Side-chain replacements in an antibody Fv against a prevent-host-death protein

The target was a prevent-host-death protein from Bacteroidota, or possibly one domain of it.

Target sequence: MNFPLYIYYELLIRLSAIDSELGEYLSTSQNDEVCILKTTNGRLVVPTEILKRQFEAPDLISTAELTELAKAFEANYQQD

Starting Fv, numbered sequentially along each chain: VH: EVQLQESGPSLVKPSQTLSLTCSVTGDSITKIVLSWIRKFPGNKLEYMGYIDVDDNTGYHPSLKSRISITRDTSKNQHYLQLSSVTTEDTATYYCANHRLEYWGEGTLVTVSA VL: DIVLTQSPATLSVTPGDSVSLSCRASQSIRTVLHWYQQKSHESPRLLIKYANTLQSGIPSRFSGSGSGTDFTLSINSVETEDFGMYFCQQSYTNALTFGGGTKLEIK

Predicted structure:
Amino acid sequence: MNFPLYIYYELLIRLSAIDSELGEYLSTSQNDEVCILKTTNGRLVVPTEILKRQFEAPDLISTAELTELAKAFEANYQQD
Amino acid sequence: EVQLQESGPSLVKPSQTLSLTCSVTGDSITKIVLSWIRKFPGNKLEYMGYIDVDDNTGYHPSLKSRISITRDTSKNQHYLQLSSVTTEDTATYYCANHRLEYWGEGTLVTVSA
Amino acid sequence: DIVLTQSPATLSVTPGDSVSLSCRASQSIRTVLHWYQQKSHESPRLLIKYANTLQSGIPSRFSGSGSGTDFTLSINSVETEDFGMYFCQQSYTNALTFGGGTKLEIK
Repeated sequence: MNFPLYIYYELLIRLSAIDSELGEYLSTSQNDEVCILKTTNGRLVVPTEILKRQFEAPDLISTAELTELAKAFEANYQQD
Repeated sequence: EVQLQESGPSLVKPSQTLSLTCSVTGDSITKIVLSWIRKFPGNKLEYMGYIDVDDNTGYHPSLKSRISITRDTSKNQHYLQLSSVTTEDTATYYCANHRLEYWGEGTLVTVSA
Repeated sequence: DIVLTQSPATLSVTPGDSVSLSCRASQSIRTVLHWYQQKSHESPRLLIKYANTLQSGIPSRFSGSGSGTDFTLSINSVETEDFGMYFCQQSYTNALTFGGGTKLEIK
């Protein structure tokens, strides 16, 4: 499923309100289940269904879901 | 501060390939998603396409058969190639970041017999 | 493709006037519309993002409004440095498009 790029920017804005260290959009790679969202500061693994809700019904993404996504951020992943 | 500068020939003949370079200073292009935009005579702007940090590209559908955007991280440069040009490709060509927040100075390319 | 129609094509004003520039989209783009200024011999400069968010470093006399299909850029008390071209641009789809522009010129 391909989403317009603004969806990734909007989601990053919402997540950055929880964790200001996420960085700026760099690229995505996705399949039917997950999207790898690369940023200047690391990467984020986002379930594709959350992106679908951000596109169709963003109010249906809870604060708890956003917090869990922000906690799963892999800072500086290139150094593994 | 990131700075962008376009360079390349100012005159290209029809049917040739237009090749432009965007030189980047102030940061590494491993951190920059870069776009190419052109402005036609008469002030019409057209988004041409982008290249991201993993070399994924997205191109304007009308250009998809003729356009190639590439980069060389060792030279900190991006490149635009547009094949089979016609006089309708006469425009000022800009590079900019993906969010179109900072732009190069632009370079005028005239396509003329 | 999403067509953005800007009006008027040219707006002639005296410094100190307040003006509004229109951008209309051929389909709803929610608030995913941005405004740029381009002065003679310069590159475009981002003014407003997401319909109403002022870009850092842009004077507060600039503001944006609208959603859906109808958008407005407002300049309160035009200054001499404000004359030039203004473009709207949508990124609601990956086929990014620009409006045809409005020229703001001195009367």

All structures and binding outcomes described here were predicted by computation, and none was measured in an assay.

Round 1. With VL R30Y, the binder was predicted to grip the target worse than the starting design, which was retained. The CDR-L1 arginine had formed a salt bridge with E10 on a target helix. Tyrosine has no positive charge to offer this glutamate, a likely reason for the decline, and the variant could not be placed confidently on the target.

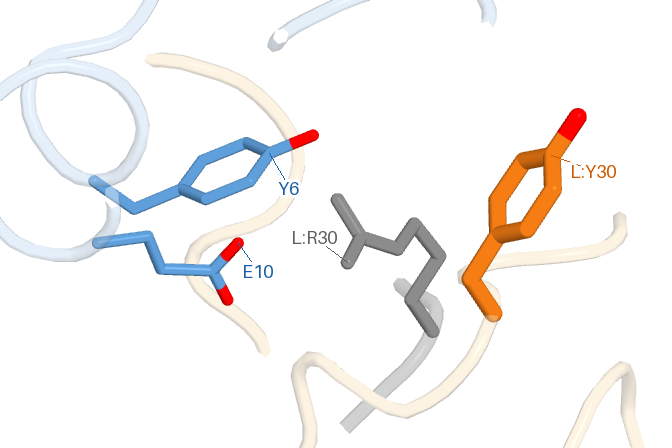
VL R30Y with target Y6 and E10, showing the old side chain in gray, the new one in orange and target residues in blue. In every panel, a dashed line is a polar contact in that particular model; the text goes by what most predictions agree on, which may be fewer bonds.

Round 2. Given VH R99K, the binder was expected to bind better, and this became the best design so far. In CDR-H3, lysine packed against target Y9 and formed a salt bridge with target E24, just as arginine had, while VH D54 stopped packing against target K38. These contacts did not explain the gain.

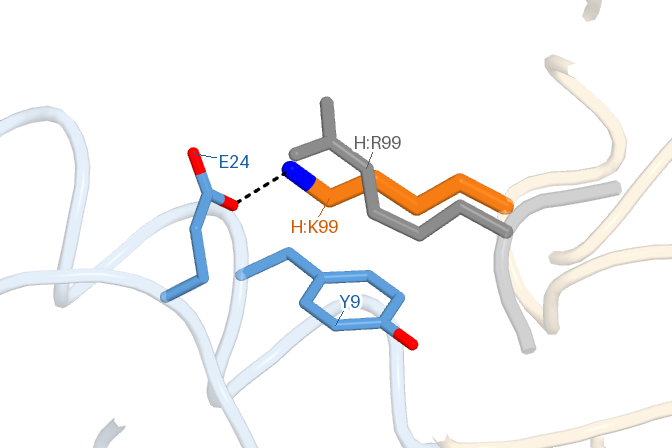
VH R99K with target Y9 and E24.

Round 3. With VL N94D, the modelled association seemed to hold, and the replacement was not adopted. Both asparagine and the similarly shaped aspartate lay against target P4 and hydrogen-bonded to the backbone of target L5. Shape may therefore have mattered more than charge at this CDR-L3 position.

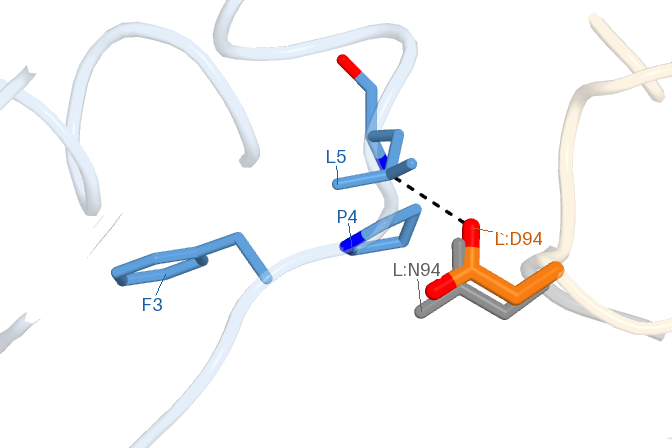
VL N94D with target F3, P4 and L5.

Round 4. Following VH V33P and VL Y92Q, the target was predicted to be bound worse than by the best design so far, and both were dropped. The CDR-H1 valine had rested on target Y25 and L26, and the CDR-L3 tyrosine on target Y6. No reliable complex emerged for the variant. Proline constrains the backbone and glutamine lacks an aromatic face, so either could have been responsible.

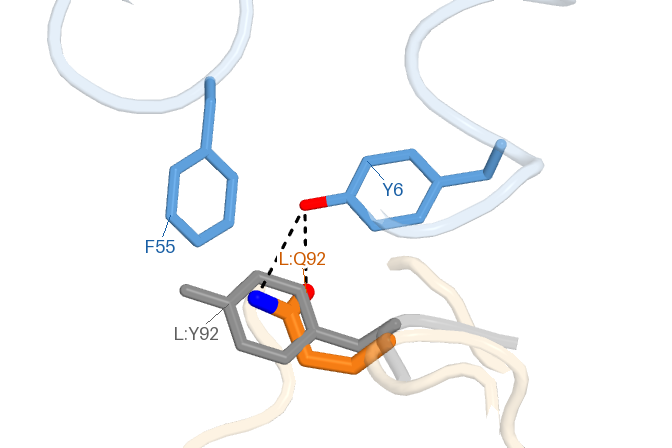
VL Y92Q with target Y6 and F55.

Round 5. The binder was altered by VH D54E. Its predicted grip was greatly loosened, and aspartate was retained. This CDR-H2 residue had hydrogen-bonded to and packed against target S27 while forming a salt bridge with target K38, both in strands. The variant's placement was uncertain. Since glutamate preserves the charge, its extra length probably suited the site poorly.

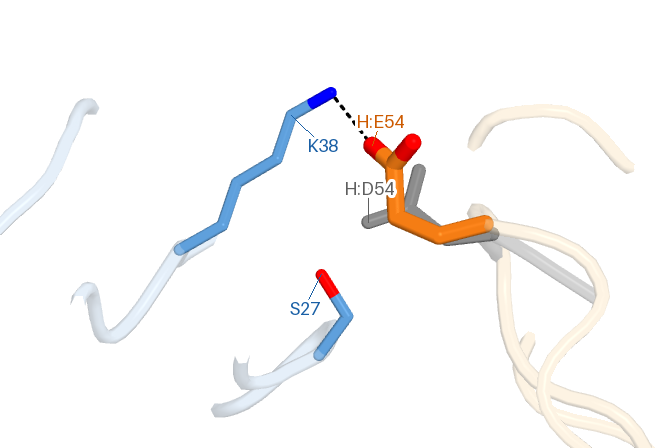
VH D54E with target S27 and K38.

Round 6. With VH G58F and VL N94D, the binder was predicted to grip better, and both were carried forward. VL D94 again kept the contacts with target P4 and L5. Because that replacement alone had been neutral, the gain pointed to VH F58 or to the combination. Neither glycine nor phenylalanine at this CDR-H2 position touched the target consistently, so any effect was presumably indirect.

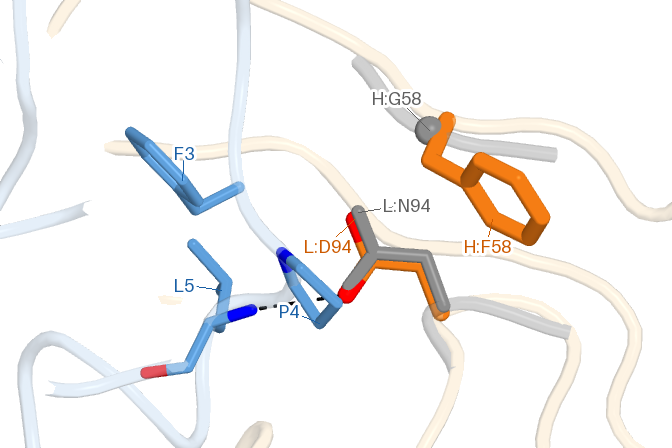
VL N94D and VH G58F with target F3, P4 and L5.

Round 7. Given VL R30N and VL S91I, the binder was expected to bind worse, and neither was kept. VL R30 had hydrogen-bonded to target Y6 as well as pairing with E10, whereas the short, neutral asparagine made no lasting contact. In CDR-L3, isoleucine packed against Y6, which serine had only grazed. Loss of the arginine plausibly outweighed this packing, although the effects were not separated.

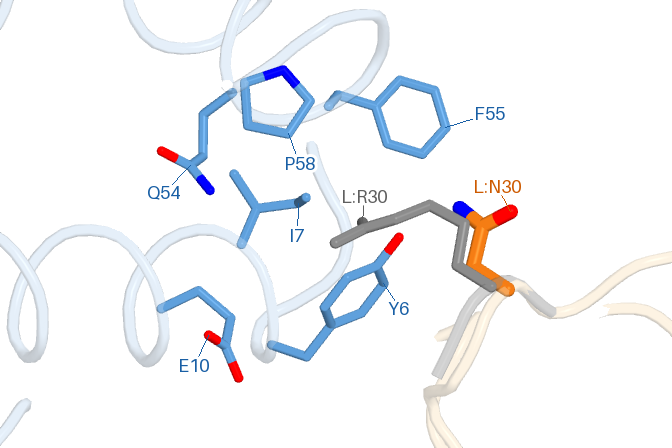
VL R30N with nearby target residues, including Y6, E10 and F55.

Round 8. With VH V33W and VL Y92W, the modelled association seemed to deteriorate sharply, and the pair was discarded. The original residues had packed against target Y25 and L26, and against Y6, respectively. The variant had no dependable binding arrangement. The bulky indole rings may have crowded one or both sites.

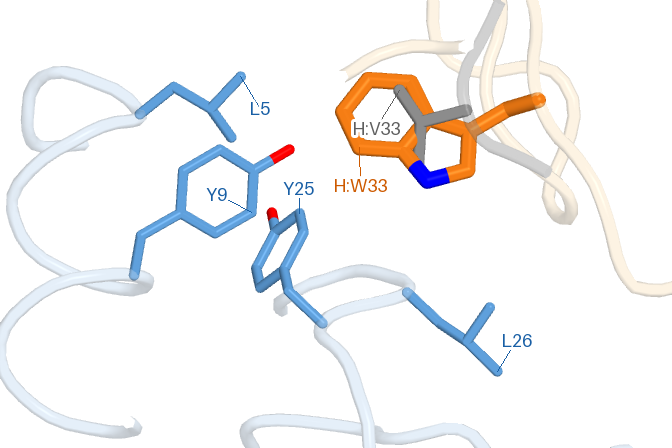
VH V33W with target L5, Y9, Y25 and L26.

Round 9. Following VH I32M and VH V53A, the target was predicted to be bound better than by the best design so far, and both were adopted. In CDR-H1, methionine only brushed target L26, as isoleucine had. In CDR-H2, alanine kept valine's packing against L26 and added a backbone-to-backbone hydrogen bond with it. The smaller side chain may have let the loop approach the target strand, but neither replacement was tried alone.

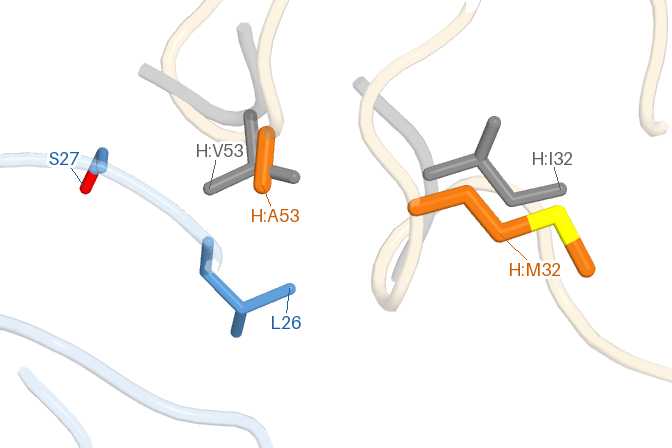
VH V53A and VH I32M with target L26 and S27.

Round 10. The binder was altered by VL Y50A and VL S91A. Its predicted grip was tightened, and both were carried forward. The CDR-L2 tyrosine had packed against target E10, a contact that alanine gave up. At VL position 91, alanine stayed at the fringe of target Y6, like serine. With neither residue gaining a contact, the cause of the improvement remained unclear.

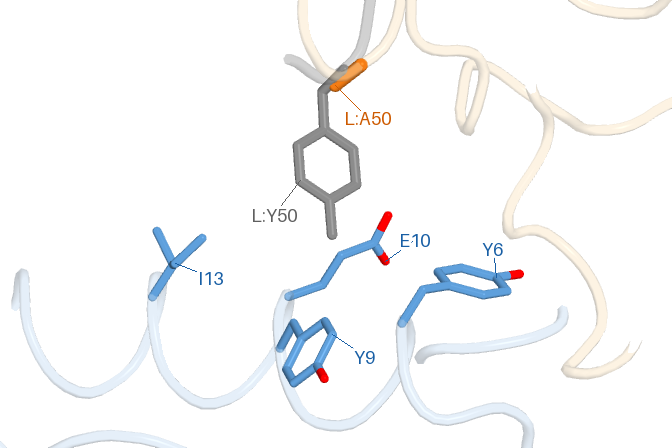
VL Y50A with target Y6, Y9, E10 and I13.

Round 11. With VH V33L and VL D94E, the binder was predicted to grip far worse, and both were rejected. Leucine preserved the packing against target Y25 and L26. Glutamate, however, lost the hydrogen bond to the target L5 backbone and scarcely reached P4, and VL R30 lost its hydrogen bond to target Y6. The longer acid may have fitted poorly, though a contribution from leucine could not be excluded.

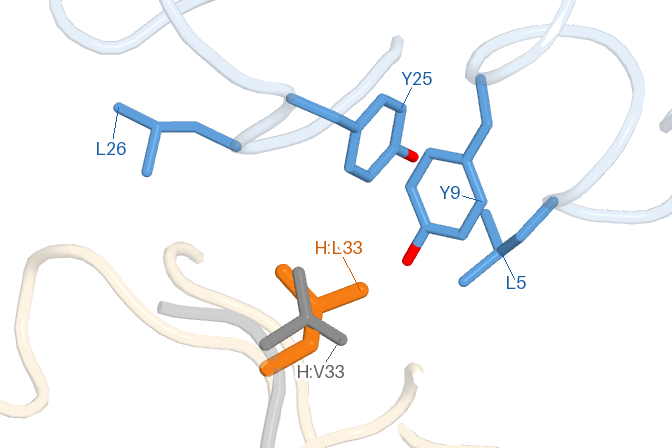
VH V33L with target L5, Y9, Y25 and L26.

Round 12. Given VH Y50G, the binder was expected to bind much worse, so tyrosine stayed. Its ring in CDR-H2 had packed against L5 on the target helix, whereas glycine made no stable contact. Removing the side chain probably left this hydrophobic residue less covered and may also have made the loop more flexible.

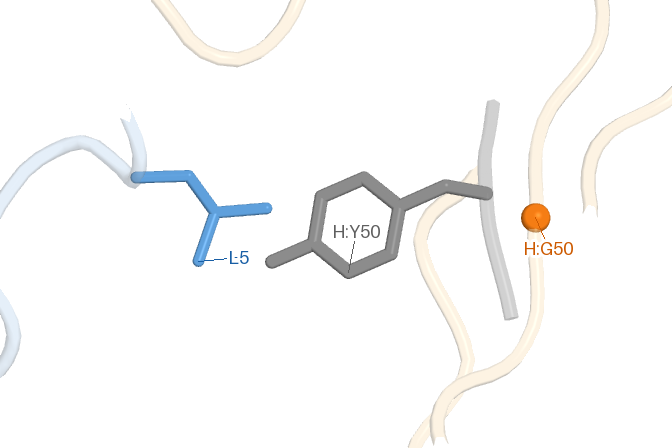
VH Y50G with target L5.

Round 13. With VH H98K, the modelled association seemed to deteriorate severely, and histidine was retained. This CDR-H3 residue had packed against target L5 and Y9 and hydrogen-bonded to Y9. The lysine variant could not be positioned with confidence. A flexible, charged chain was probably a poor substitute for a compact ring that supplied both packing and a polar contact.

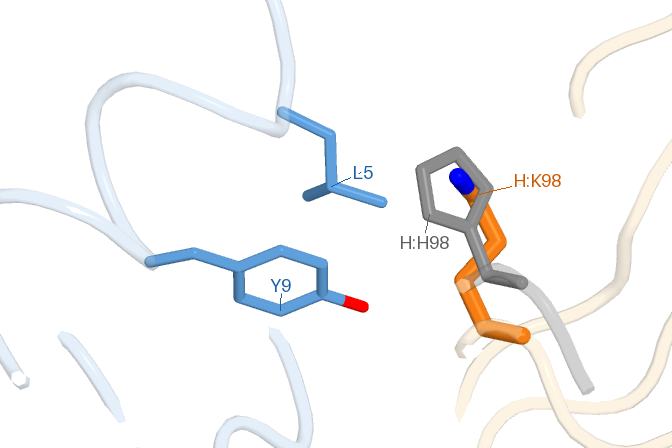
VH H98K with target L5 and Y9.

Round 14. Following VH K99H and VL R30K, the target was predicted to be bound far worse than by the best design so far, and neither was adopted. Histidine still lay against target Y9 but lacked the salt bridge to E24. Lysine at VL position 30 hydrogen-bonded to the backbone of target F55 instead of engaging Y6 and E10. Either lost salt bridge could have contributed, and positive charge alone did not reproduce the arginine's contacts.

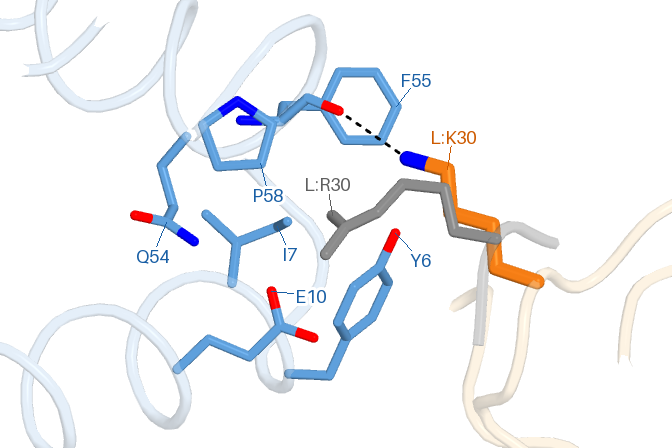
VL R30K with nearby target residues, including Y6, E10 and F55.

Round 15. The binder was altered by VH D54N. Its predicted grip was loosened, and aspartate again stayed. Asparagine still packed against target S27 but lost the hydrogen bond to it and the salt bridge with target K38. Together with round 5, this suggested that the position needed both a negative charge and a short side chain.

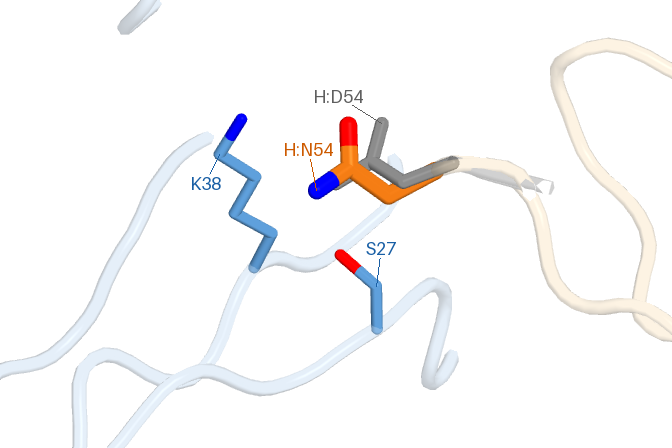
VH D54N with target S27 and K38.

Round 16. With VL Y92W and VL D94L, the binder was predicted to grip worse, and both were dropped. Tyrosine had packed against target Y6 and F55, but tryptophan kept only F55. Leucine spread over target N2, F3 and P4 without the hydrogen bond to the L5 backbone, and VL R30 lost its hydrogen bond to Y6. The added nonpolar contact apparently did not compensate for these losses.

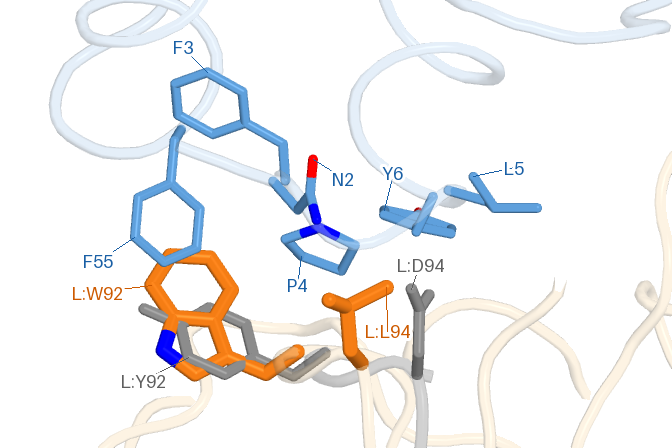
VL D94L and VL Y92W with target N2, F3, P4, L5, Y6 and F55.

Round 17. Given VH L34W, the binder was expected to bind better, and the replacement was adopted. Neither leucine nor tryptophan at this CDR-H1 position made persistent contact with the target. The larger ring may have supported the loop from within the VH domain, but the interface contacts offered no explanation.

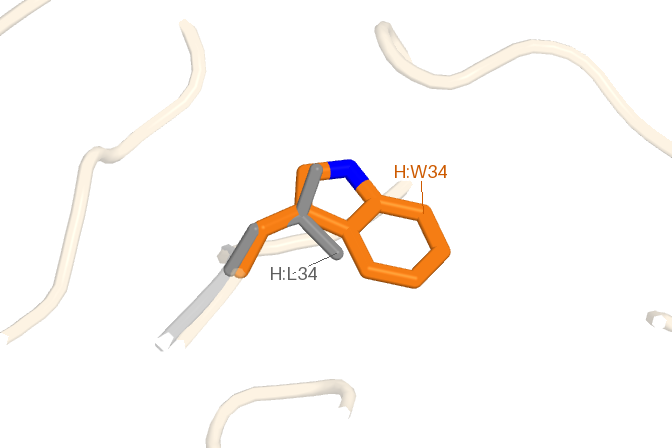
VH L34W, with no target residue close enough to be drawn.

Round 18. With VH D52L and VL Y92M, the modelled association seemed to deteriorate, and neither was kept. In CDR-H2, leucine retained aspartate's packing against target S27 and also reached L5. Methionine left target Y6 and F55 and only skimmed P4. VH D54 also lost its polar contacts with target S27 and K38, and VH K31 no longer packed against target T40. Either replacement could have disturbed the fit.

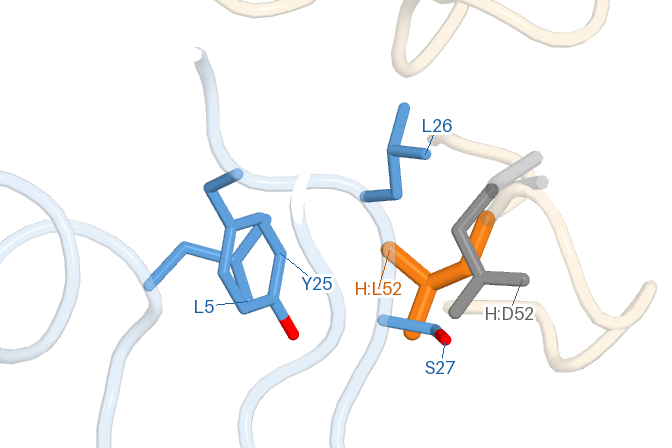
VH D52L with target L5, Y25, L26 and S27.

The best design overall came from round 17. It carried VH I32M, L34W, V53A, G58F and R99K, together with VL Y50A, S91A and N94D. It was predicted to bind far better than the starting design, with a confidently modelled interface.

Final sequence: VH: EVQLQESGPSLVKPSQTLSLTCSVTGDSITKMVWSWIRKFPGNKLEYMGYIDADDNTFYHPSLKSRISITRDTSKNQHYLQLSSVTTEDTATYYCANHKLEYWGEGTLVTVSA VL: DIVLTQSPATLSVTPGDSVSLSCRASQSIRTVLHWYQQKSHESPRLLIKAANTLQSGIPSRFSGSGSGTDFTLSINSVETEDFGMYFCQQAYTDALTFGGGTKLEIK

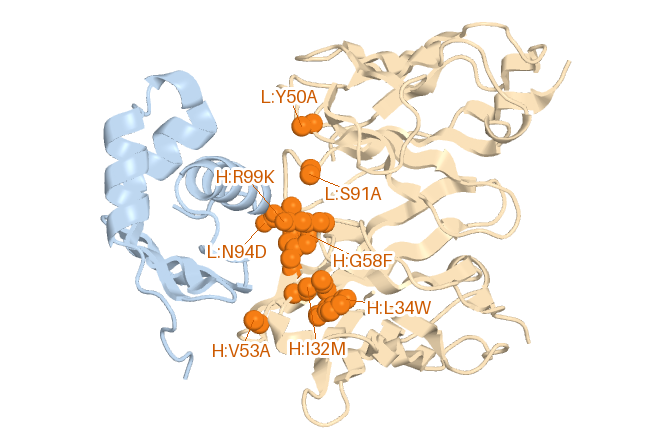
The final complex, with the target in pale blue, the binder in pale orange and side chains that differ from the start as orange spheres.

Against the target helix bearing L5, Y6 and Y9, the predictions favored ring-shaped side chains: VH Y50 on L5, VH H98 on L5 and Y9, and VL Y92 on Y6 and nearby F55. VL V32 added packing against Y6, and a short aspartate or asparagine at VL position 94 met the L5 backbone. Along the neighboring strand, they favored compact residues, with VH V33 on target Y25, VH A53 on L26 and VH D52 on S27. The preferred charged partners were VL R30 for target E10, VH K99 for E24 and VH D54 for K38.

The predictions argued against removing those charges, lengthening VH D54, or giving up the rings of VH Y50 and H98. Every variant that replaced VH V33 or VL Y92, or put a longer side chain at VL position 94, also had weaker predicted binding, although each contained a second replacement. Extra packing was no guarantee of improvement, and the favored designs preserved the salt bridges while accepting changes at or beyond the edge of the interface.